# Editing a minibinder against the bleomycin resistance protein

The target is the bleomycin resistance protein from Pseudomonadota.

Target sequence: MELSPAVPILRIFSVEKAREFYLDFLGFTLDWEHRFSEDLPLYMQITRSGLRLHLSEHYGDSTPGSAVFIPTEDIDALHQELSARQYRYARPGVETLDWGKELNLTDPFGNRLRFCQQIGDA

Starting binder sequence: QSMEETIRKAARYALREPLESVAYFLAFAYADDGGEEDMEDVKRRALEGMRRLREEGVTDEEAYLEYLEEFFQ

Folding the sequences together gives this model.
């Protein structure tokens, strides 16, 4: 019995700010969203390349301020892409570490995305 | 999604959510709204205030709202 890759569930406090950060800035695609009614919490699936995430306004679906480690083939290319976008207070930098290059982002809710090009991936 | 709307949401979230995350949400929105103070300092001070209320046993959303409205004036 094989398991598929995990889909991280991230806690969000504002759908509008989440769309700005994940869709407009990070270039994720919105696959679907669901809420039982207009005034109830939203749950959505977003994807980019092979990465699938869920974003949830529901209390208890995830702990706020979670971290996701994201293996990345080309950190410099990602950095160039994000630097060209006009997300006015997020200026991501590339950090060189013993195990590779990292680009670390914190979303509007404190969730951390750790993009990492590991030694040997370049 | 004015800072007023963010403060109202944060007051509700302060009842049940980890307060560091609520403080980050407030500080991020403050900076996005053009706030001039250092974001980490804003986060730390908002967190300290909300922790004080929770330690005192405050469970009233309106009390958190009143505090946060004063804090961000």
């Amino acid at each position: 019995m094989e398991l598929s890759p995990a889909v991280p569930i991230l806690r969000i406090f504002s759908v509008e700010k989440a769309r700005e950060f994940y869709l407009d800035f990070l270039g994720f695609t919105l696959d679907w969203e669901h809420r039982f009614s207009e005034d109830l919490p939203l749950y959505m699936q977003i994807t980019r390349s092979g990465l699938r995430l869920h974003l949830s306004e529901h209390y208890g679906d995830s702990t706020p301020g979670s971290a996701v480690f994201i293996p990345t083939e080309d950190i410099d290319a990602l950095h160039q892409e994000l630097s060209a976008r006009q997300y006015r207070y997020a200026r991501p930098g590339v950090e060189t570490l013993d195990w590779g290059k990292e680009l670390n982002l914190t979303d509007p809710f404190g969730n951390r995305l750790r993009f990492c090009q590991q030694i040997g991936d370049a | 999604q004015s800072m007023e709307e963010t403060i109202r949401k944060a007051a509700r979230y302060a009842l049940r959510e980890p307060l560091e995350s609520v403080a980050y949400f407030l500080a991020f929105a403050y900076a996005d709204d053009g706030g001039e103070e250092d974001m980490e300092d804003v986060k730390r001070r908002a967190l300290e205030g909300m922790r004080r209320l929770r330690e005192e046993g405050v469970t009233d959303e309106e009390a958190y709202l009143e505090y946060l409205e004063e804090f961000f004036q």

All structures and outcomes here come from computational prediction, and none has been measured in an assay.

## Trial 1: R16V

R16V shortens binder Arg16, which lies in helix 1 against target Tyr59. The predicted effect is negative, so the starting design remains the parent, the best design so far and the basis for the next edit. Valine still touches Tyr59, and binder Lys9 gains a hydrogen bond to the backbone of target Phe13. These contacts do not explain the loss.

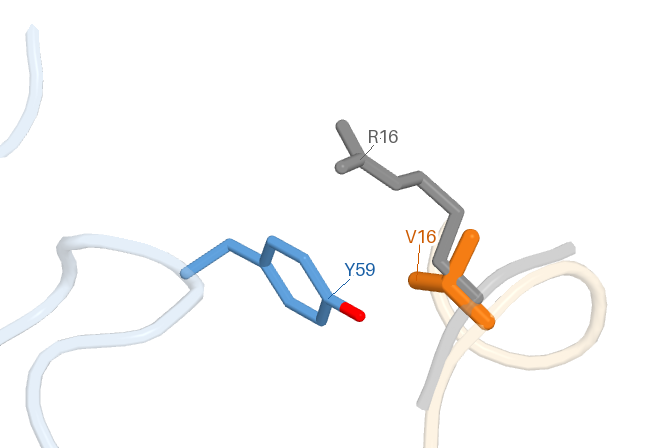
R16V beside target Tyr59, with the old side chain in gray, the new one in orange and the target in blue. The close-ups each come from a single predicted structure, whose polar contacts are dashed; some don't hold up in repeat predictions, and the text doesn't count them.

## Trial 2: F28R

F28R replaces binder Phe28, a helix 2 residue resting on target Tyr89 and Pro108. The modelled interaction gets much stronger, and the edit is carried forward.

Arginine keeps that packing and adds hydrogen bonds to the backbone of target Thr106 and Asp107. Its long stem probably stands in for the ring, while its guanidinium tip reaches carbonyl oxygens that phenylalanine cannot satisfy. Binder Asp32 loses a salt bridge to target Lys17, but also escapes the like charge of target Glu20.

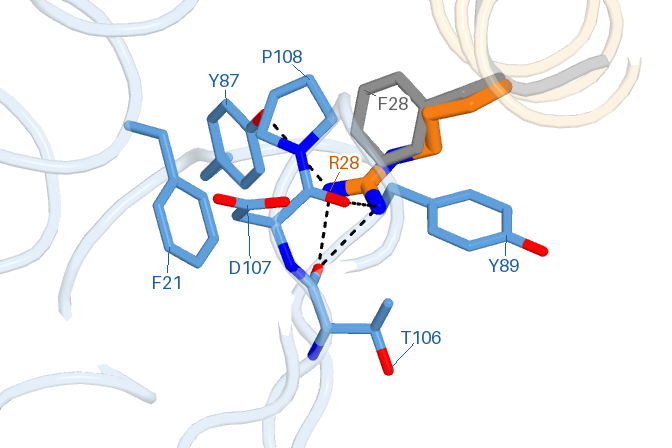
F28R among target Phe21, Tyr87, Tyr89, Thr106, Asp107 and Pro108.

## Trial 3: E17Y

E17Y alters the loop between binder helices 1 and 2, where Glu17 forms a salt bridge with target Arg11 and touches Phe13 and Tyr59. The result is a large predicted loss, and the parent stands. The variant cannot be placed reliably on the target. A bulky, neutral ring is probably a poor substitute for the carboxylate facing Arg11.

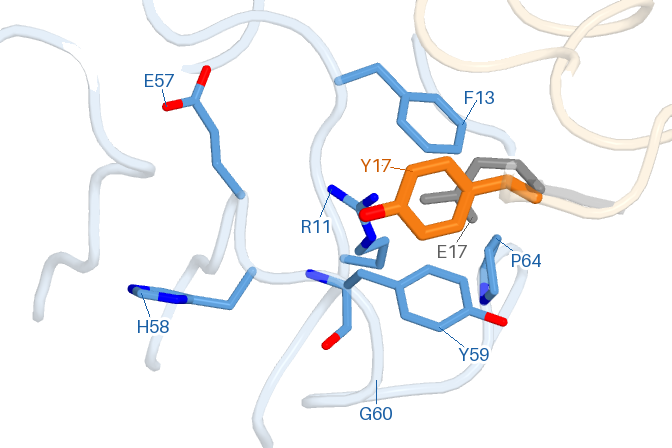
E17Y laid onto the parent's pose, near target Arg11, Phe13, Tyr59 and Pro64.

## Trial 4: F25V

F25V removes the ring of binder Phe25, which projects from helix 2 toward target Phe13, Ser14 and Phe109. The variant underperforms greatly in silico and is dropped. Valine reaches only Phe13, and binder Ser21 loses its contact with that residue. A short, branched side chain seems unable to span the target's aromatic patch.

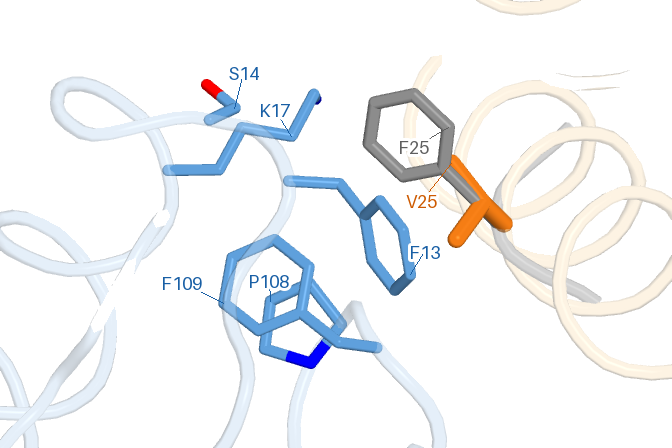
F25V facing target Phe13, Ser14, Lys17, Pro108 and Phe109.

## Trial 5: R28Q

R28Q puts an amide in place of binder Arg28, which lies along target Tyr89 and Pro108 and hydrogen-bonds to the backbone of Thr106 and Asp107. The modelled interaction gets much weaker, so arginine stays. No dependable binding arrangement emerges. Glutamine can donate hydrogen bonds, but it is shorter and uncharged, and may not reach the same backbone groups.

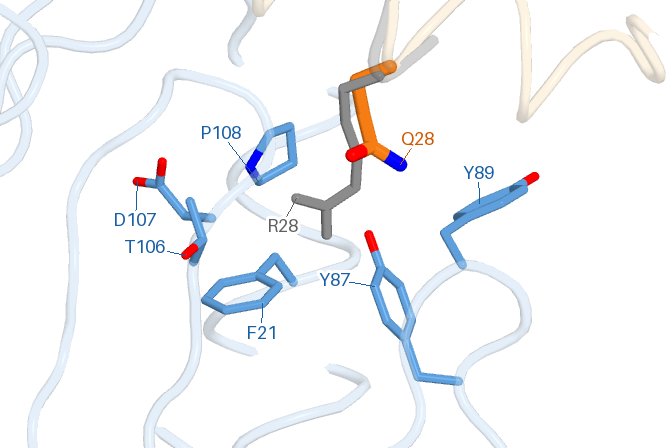
R28Q near target Tyr87, Tyr89, Thr106, Asp107 and Pro108.

## Trial 6: E17D

E17D trims a methylene from binder Glu17, the loop residue paired with target Arg11 and touching Phe13 and Tyr59. The predicted effect is positive, and the new parent carries both F28R and E17D.

Aspartate retains the salt bridge and the packing, so the contacts alone do not account for the gain. The shorter acid may hold its charge in place with less flexibility to lose on binding.

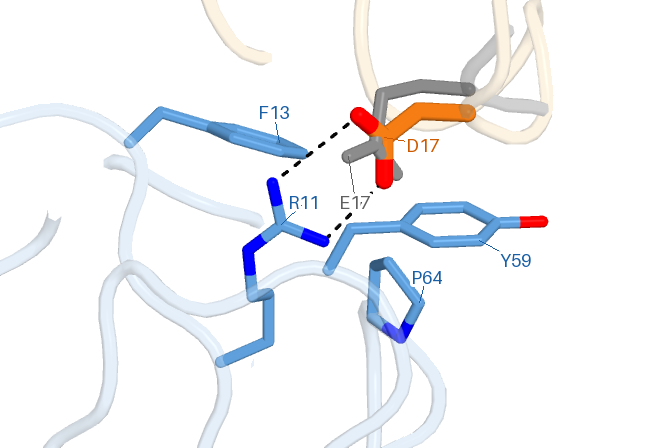
E17D with target Arg11, Phe13, Tyr59 and Pro64.

## Trial 7: F25D

F25D introduces an acid at binder Phe25, which in this parent contacts target Phe13, Ser14, Lys17 and Phe109. A large predicted loss follows, and the edit is discarded. The binder's placement becomes uncertain. Although Lys17 offers a nearby positive charge, it probably cannot repay the cost of removing the ring and pressing a carboxylate against nonpolar side chains.

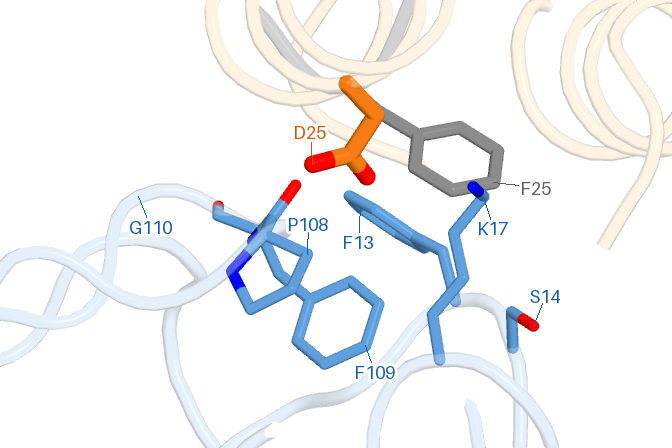
F25D superimposed on the parent's pose, beside target Phe13, Ser14, Lys17 and Phe109.

## Trial 8: R28E

R28E reverses the charge of binder Arg28, which now hydrogen-bonds to target Tyr87 in addition to its earlier contacts. The variant underperforms in silico, leaving the parent unchanged.

Glutamate keeps only the contact with target Pro108, and its carboxylate cannot donate hydrogen bonds to backbone carbonyls. Binder Asp32 gains salt bridges to target Lys17 and Arg88, which may cushion the loss.

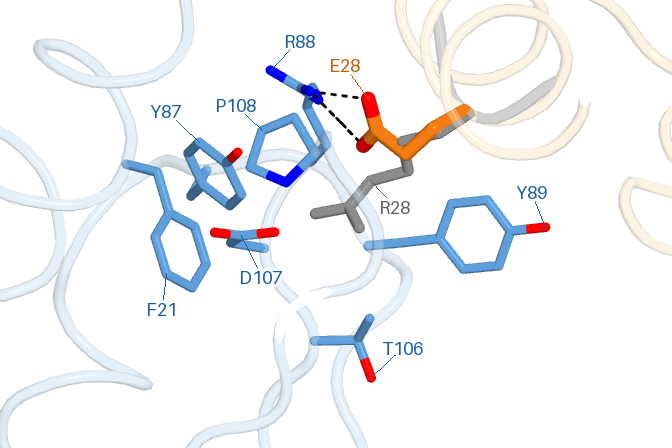
R28E among target Tyr87, Arg88, Tyr89, Thr106, Asp107 and Pro108.

## Trial 9: F25W

F25W enlarges the binder ring that meets target Phe13, Ser14, Lys17 and Phe109. The predicted effect is strongly negative, and phenylalanine is retained. Tryptophan touches all of these except Lys17, which also loses contact with binder Gln1. The parent's salt bridge from binder Lys9 to target Glu16 disappears too. The larger ring may shift the neighbouring interface, suggesting that aromatic character alone is insufficient.

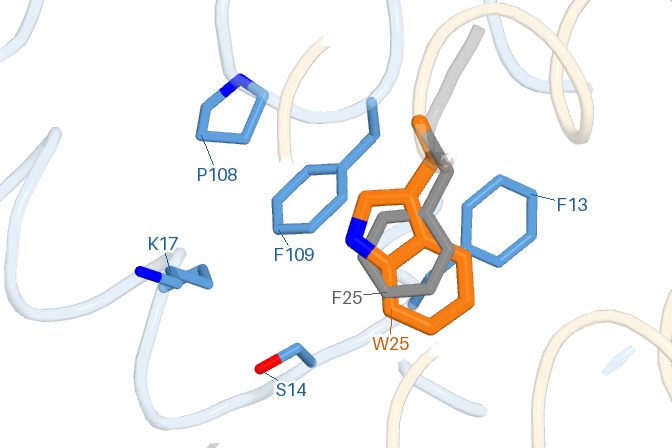
F25W against target Phe13, Ser14, Lys17, Pro108 and Phe109.

## Trial 10: Y13N

Y13N changes binder Tyr13 in helix 1, which leans on target Phe13 and hydrogen-bonds to its backbone. The modelled interaction gets weaker, and the edit is not kept. Asparagine preserves the contact but loses the hydrogen bond, probably because it is too short. A new contact between binder Lys9 and target Ser14 evidently does not compensate.

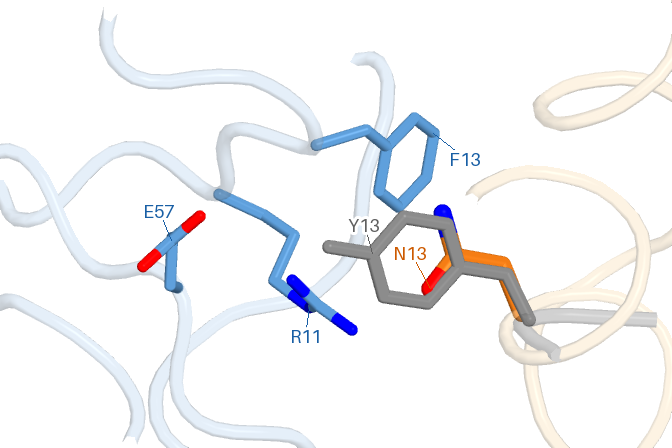
Y13N near target Arg11, Phe13 and Glu57.

## Trial 11: F25M

F25M offers target Phe13, Ser14, Lys17 and Phe109 a flexible, nonpolar chain in place of binder Phe25. This brings a large predicted loss, so the parent remains. The predicted complex is too uncertain for its contacts to be read. Methionine may lack the flat, rigid surface that this patch seems to need.

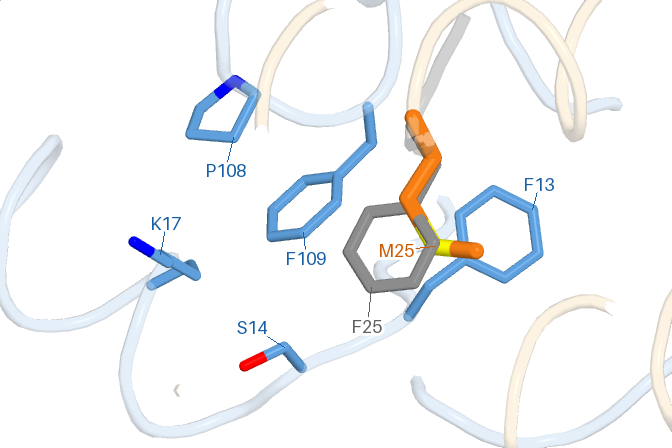
F25M with target Phe13, Ser14, Lys17, Pro108 and Phe109.

## Trial 12: R28F

R28F restores the starting residue at binder position 28, where arginine engages target Tyr87, Tyr89, Pro108 and the backbone of Thr106 and Asp107. The predicted effect is negative, and Arg28 stays.

The ring covers Tyr89 and Pro108 but makes none of arginine's hydrogen bonds, supporting the view that they contribute. Binder Asp32 gains salt bridges to target Lys17 and Arg88, though it also approaches the like charge of Glu20.

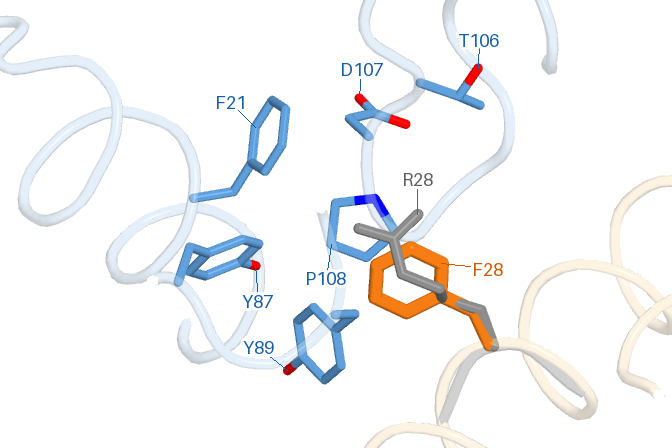
R28F beside target Tyr87, Tyr89, Thr106, Asp107 and Pro108.

## Trial 13: F25L

F25L substitutes a branched aliphatic chain for the binder ring touching target Phe13, Ser14, Lys17 and Phe109. In silico, the variant underperforms by a wide margin and is set aside. Like valine, leucine contacts only Phe13, and binder Ser21 no longer touches that residue. Hydrophobicity apparently cannot replace the ring's reach and shape.

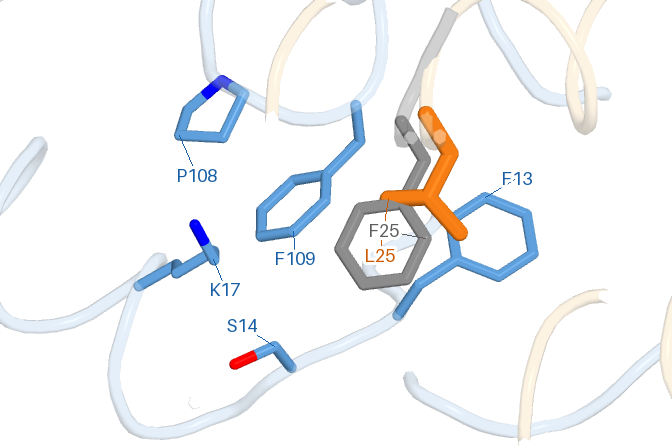
F25L facing target Phe13, Ser14, Lys17, Pro108 and Phe109.

## Trial 14: Y13F

Y13F removes only the hydroxyl of binder Tyr13, the residue that rests on target Phe13 and bonds to its backbone. The outcome is a predicted loss, so tyrosine is kept. The ring still packs, but the hydrogen bond is gone and no other contact changes. Together with Y13N, this points to the value of a hydroxyl held at tyrosine's full length.

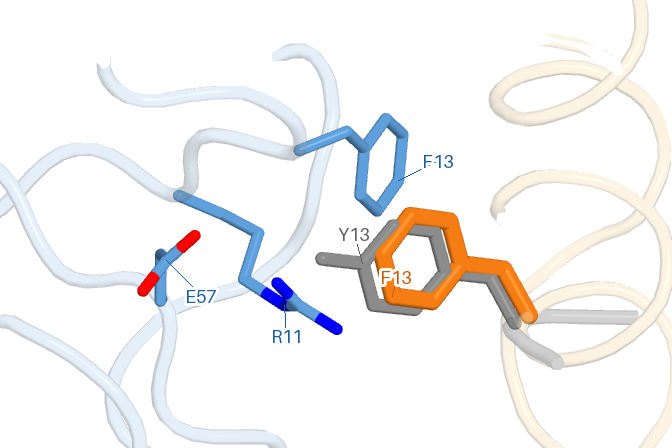
Y13F beside target Arg11, Phe13 and Glu57.

## Trial 15: R28K

R28K exchanges one positive side chain for another where binder Arg28 meets target Tyr87, Tyr89, Pro108 and the backbone of Thr106 and Asp107. The modelled interaction gets far weaker, and the parent is unchanged.

Lysine only grazes Tyr89 and Pro108 and forms none of the hydrogen bonds. Since glutamate and phenylalanine cost less here, charge alone cannot explain the preference for arginine. The broad, planar guanidinium group is the likelier reason.

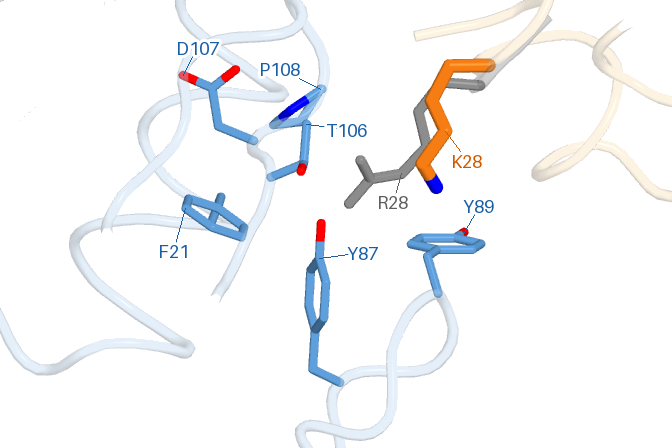
R28K among target Tyr87, Tyr89, Thr106, Asp107 and Pro108.

## Trial 16: Y24I

Y24I replaces binder Tyr24 in helix 2, whose ring lies across target Thr106, Pro108, Phe109 and Gly110. The predicted effect is strongly negative, and Tyr24 remains. Isoleucine merely brushes the target loop from Asp107 to Gly110. Other contacts rearrange, including a new hydrogen bond from binder Ser21 to the backbone of target Phe109, but they apparently cannot replace the ring's broad coverage.

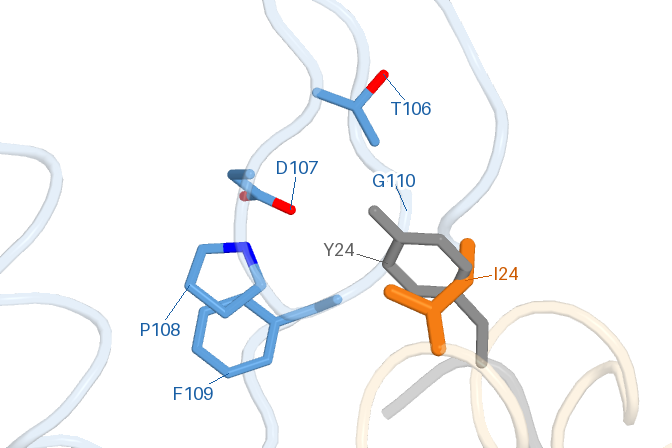
Y24I over target Thr106, Asp107, Pro108, Phe109 and Gly110.

## What the target wants from a binder

The best design carries F28R and E17D. It greatly outperforms the starting design in silico, and its interface is predicted with confidence.

Final binder sequence: QSMEETIRKAARYALRDPLESVAYFLARAYADDGGEEDMEDVKRRALEGMRRLREEGVTDEEAYLEYLEEFFQ

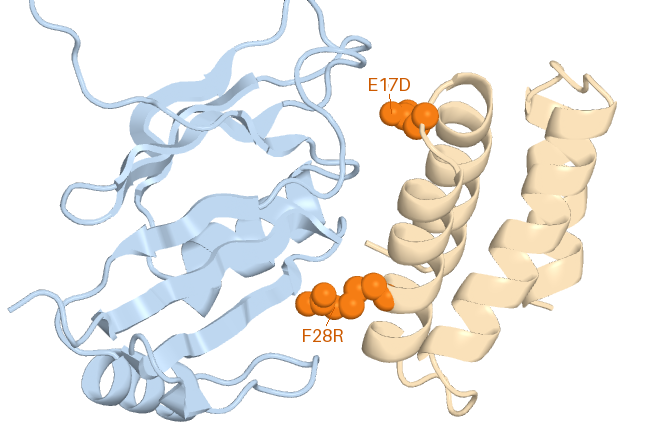
The final complex, with the target in pale blue, the binder in pale orange and the changed side chains, Asp17 and Arg28, as orange spheres.

On binder helix 2, the predictions favor Tyr24 across the target loop around Pro108, and Phe25 against target Phe13 and Phe109. They also favor Arg28, which combines packing against target Tyr89 and Pro108 with hydrogen bonds to Tyr87 and the backbone of Thr106 and Asp107. Outside that helix, they favor an acid at binder position 17 to pair with target Arg11, preferably aspartate, and tyrosine at position 13 to reach the backbone of target Phe13. At binder position 16, arginine is preferred to valine for reasons that remain unclear.

The predictions argue against tyrosine in place of the loop acid, isoleucine at position 24, and aliphatic, acidic or larger aromatic side chains at position 25. Even the conservative edits Y13F and R28K bring predicted losses, suggesting that this surface selects for side-chain shape and hydrogen-bond geometry as well as charge and hydrophobicity.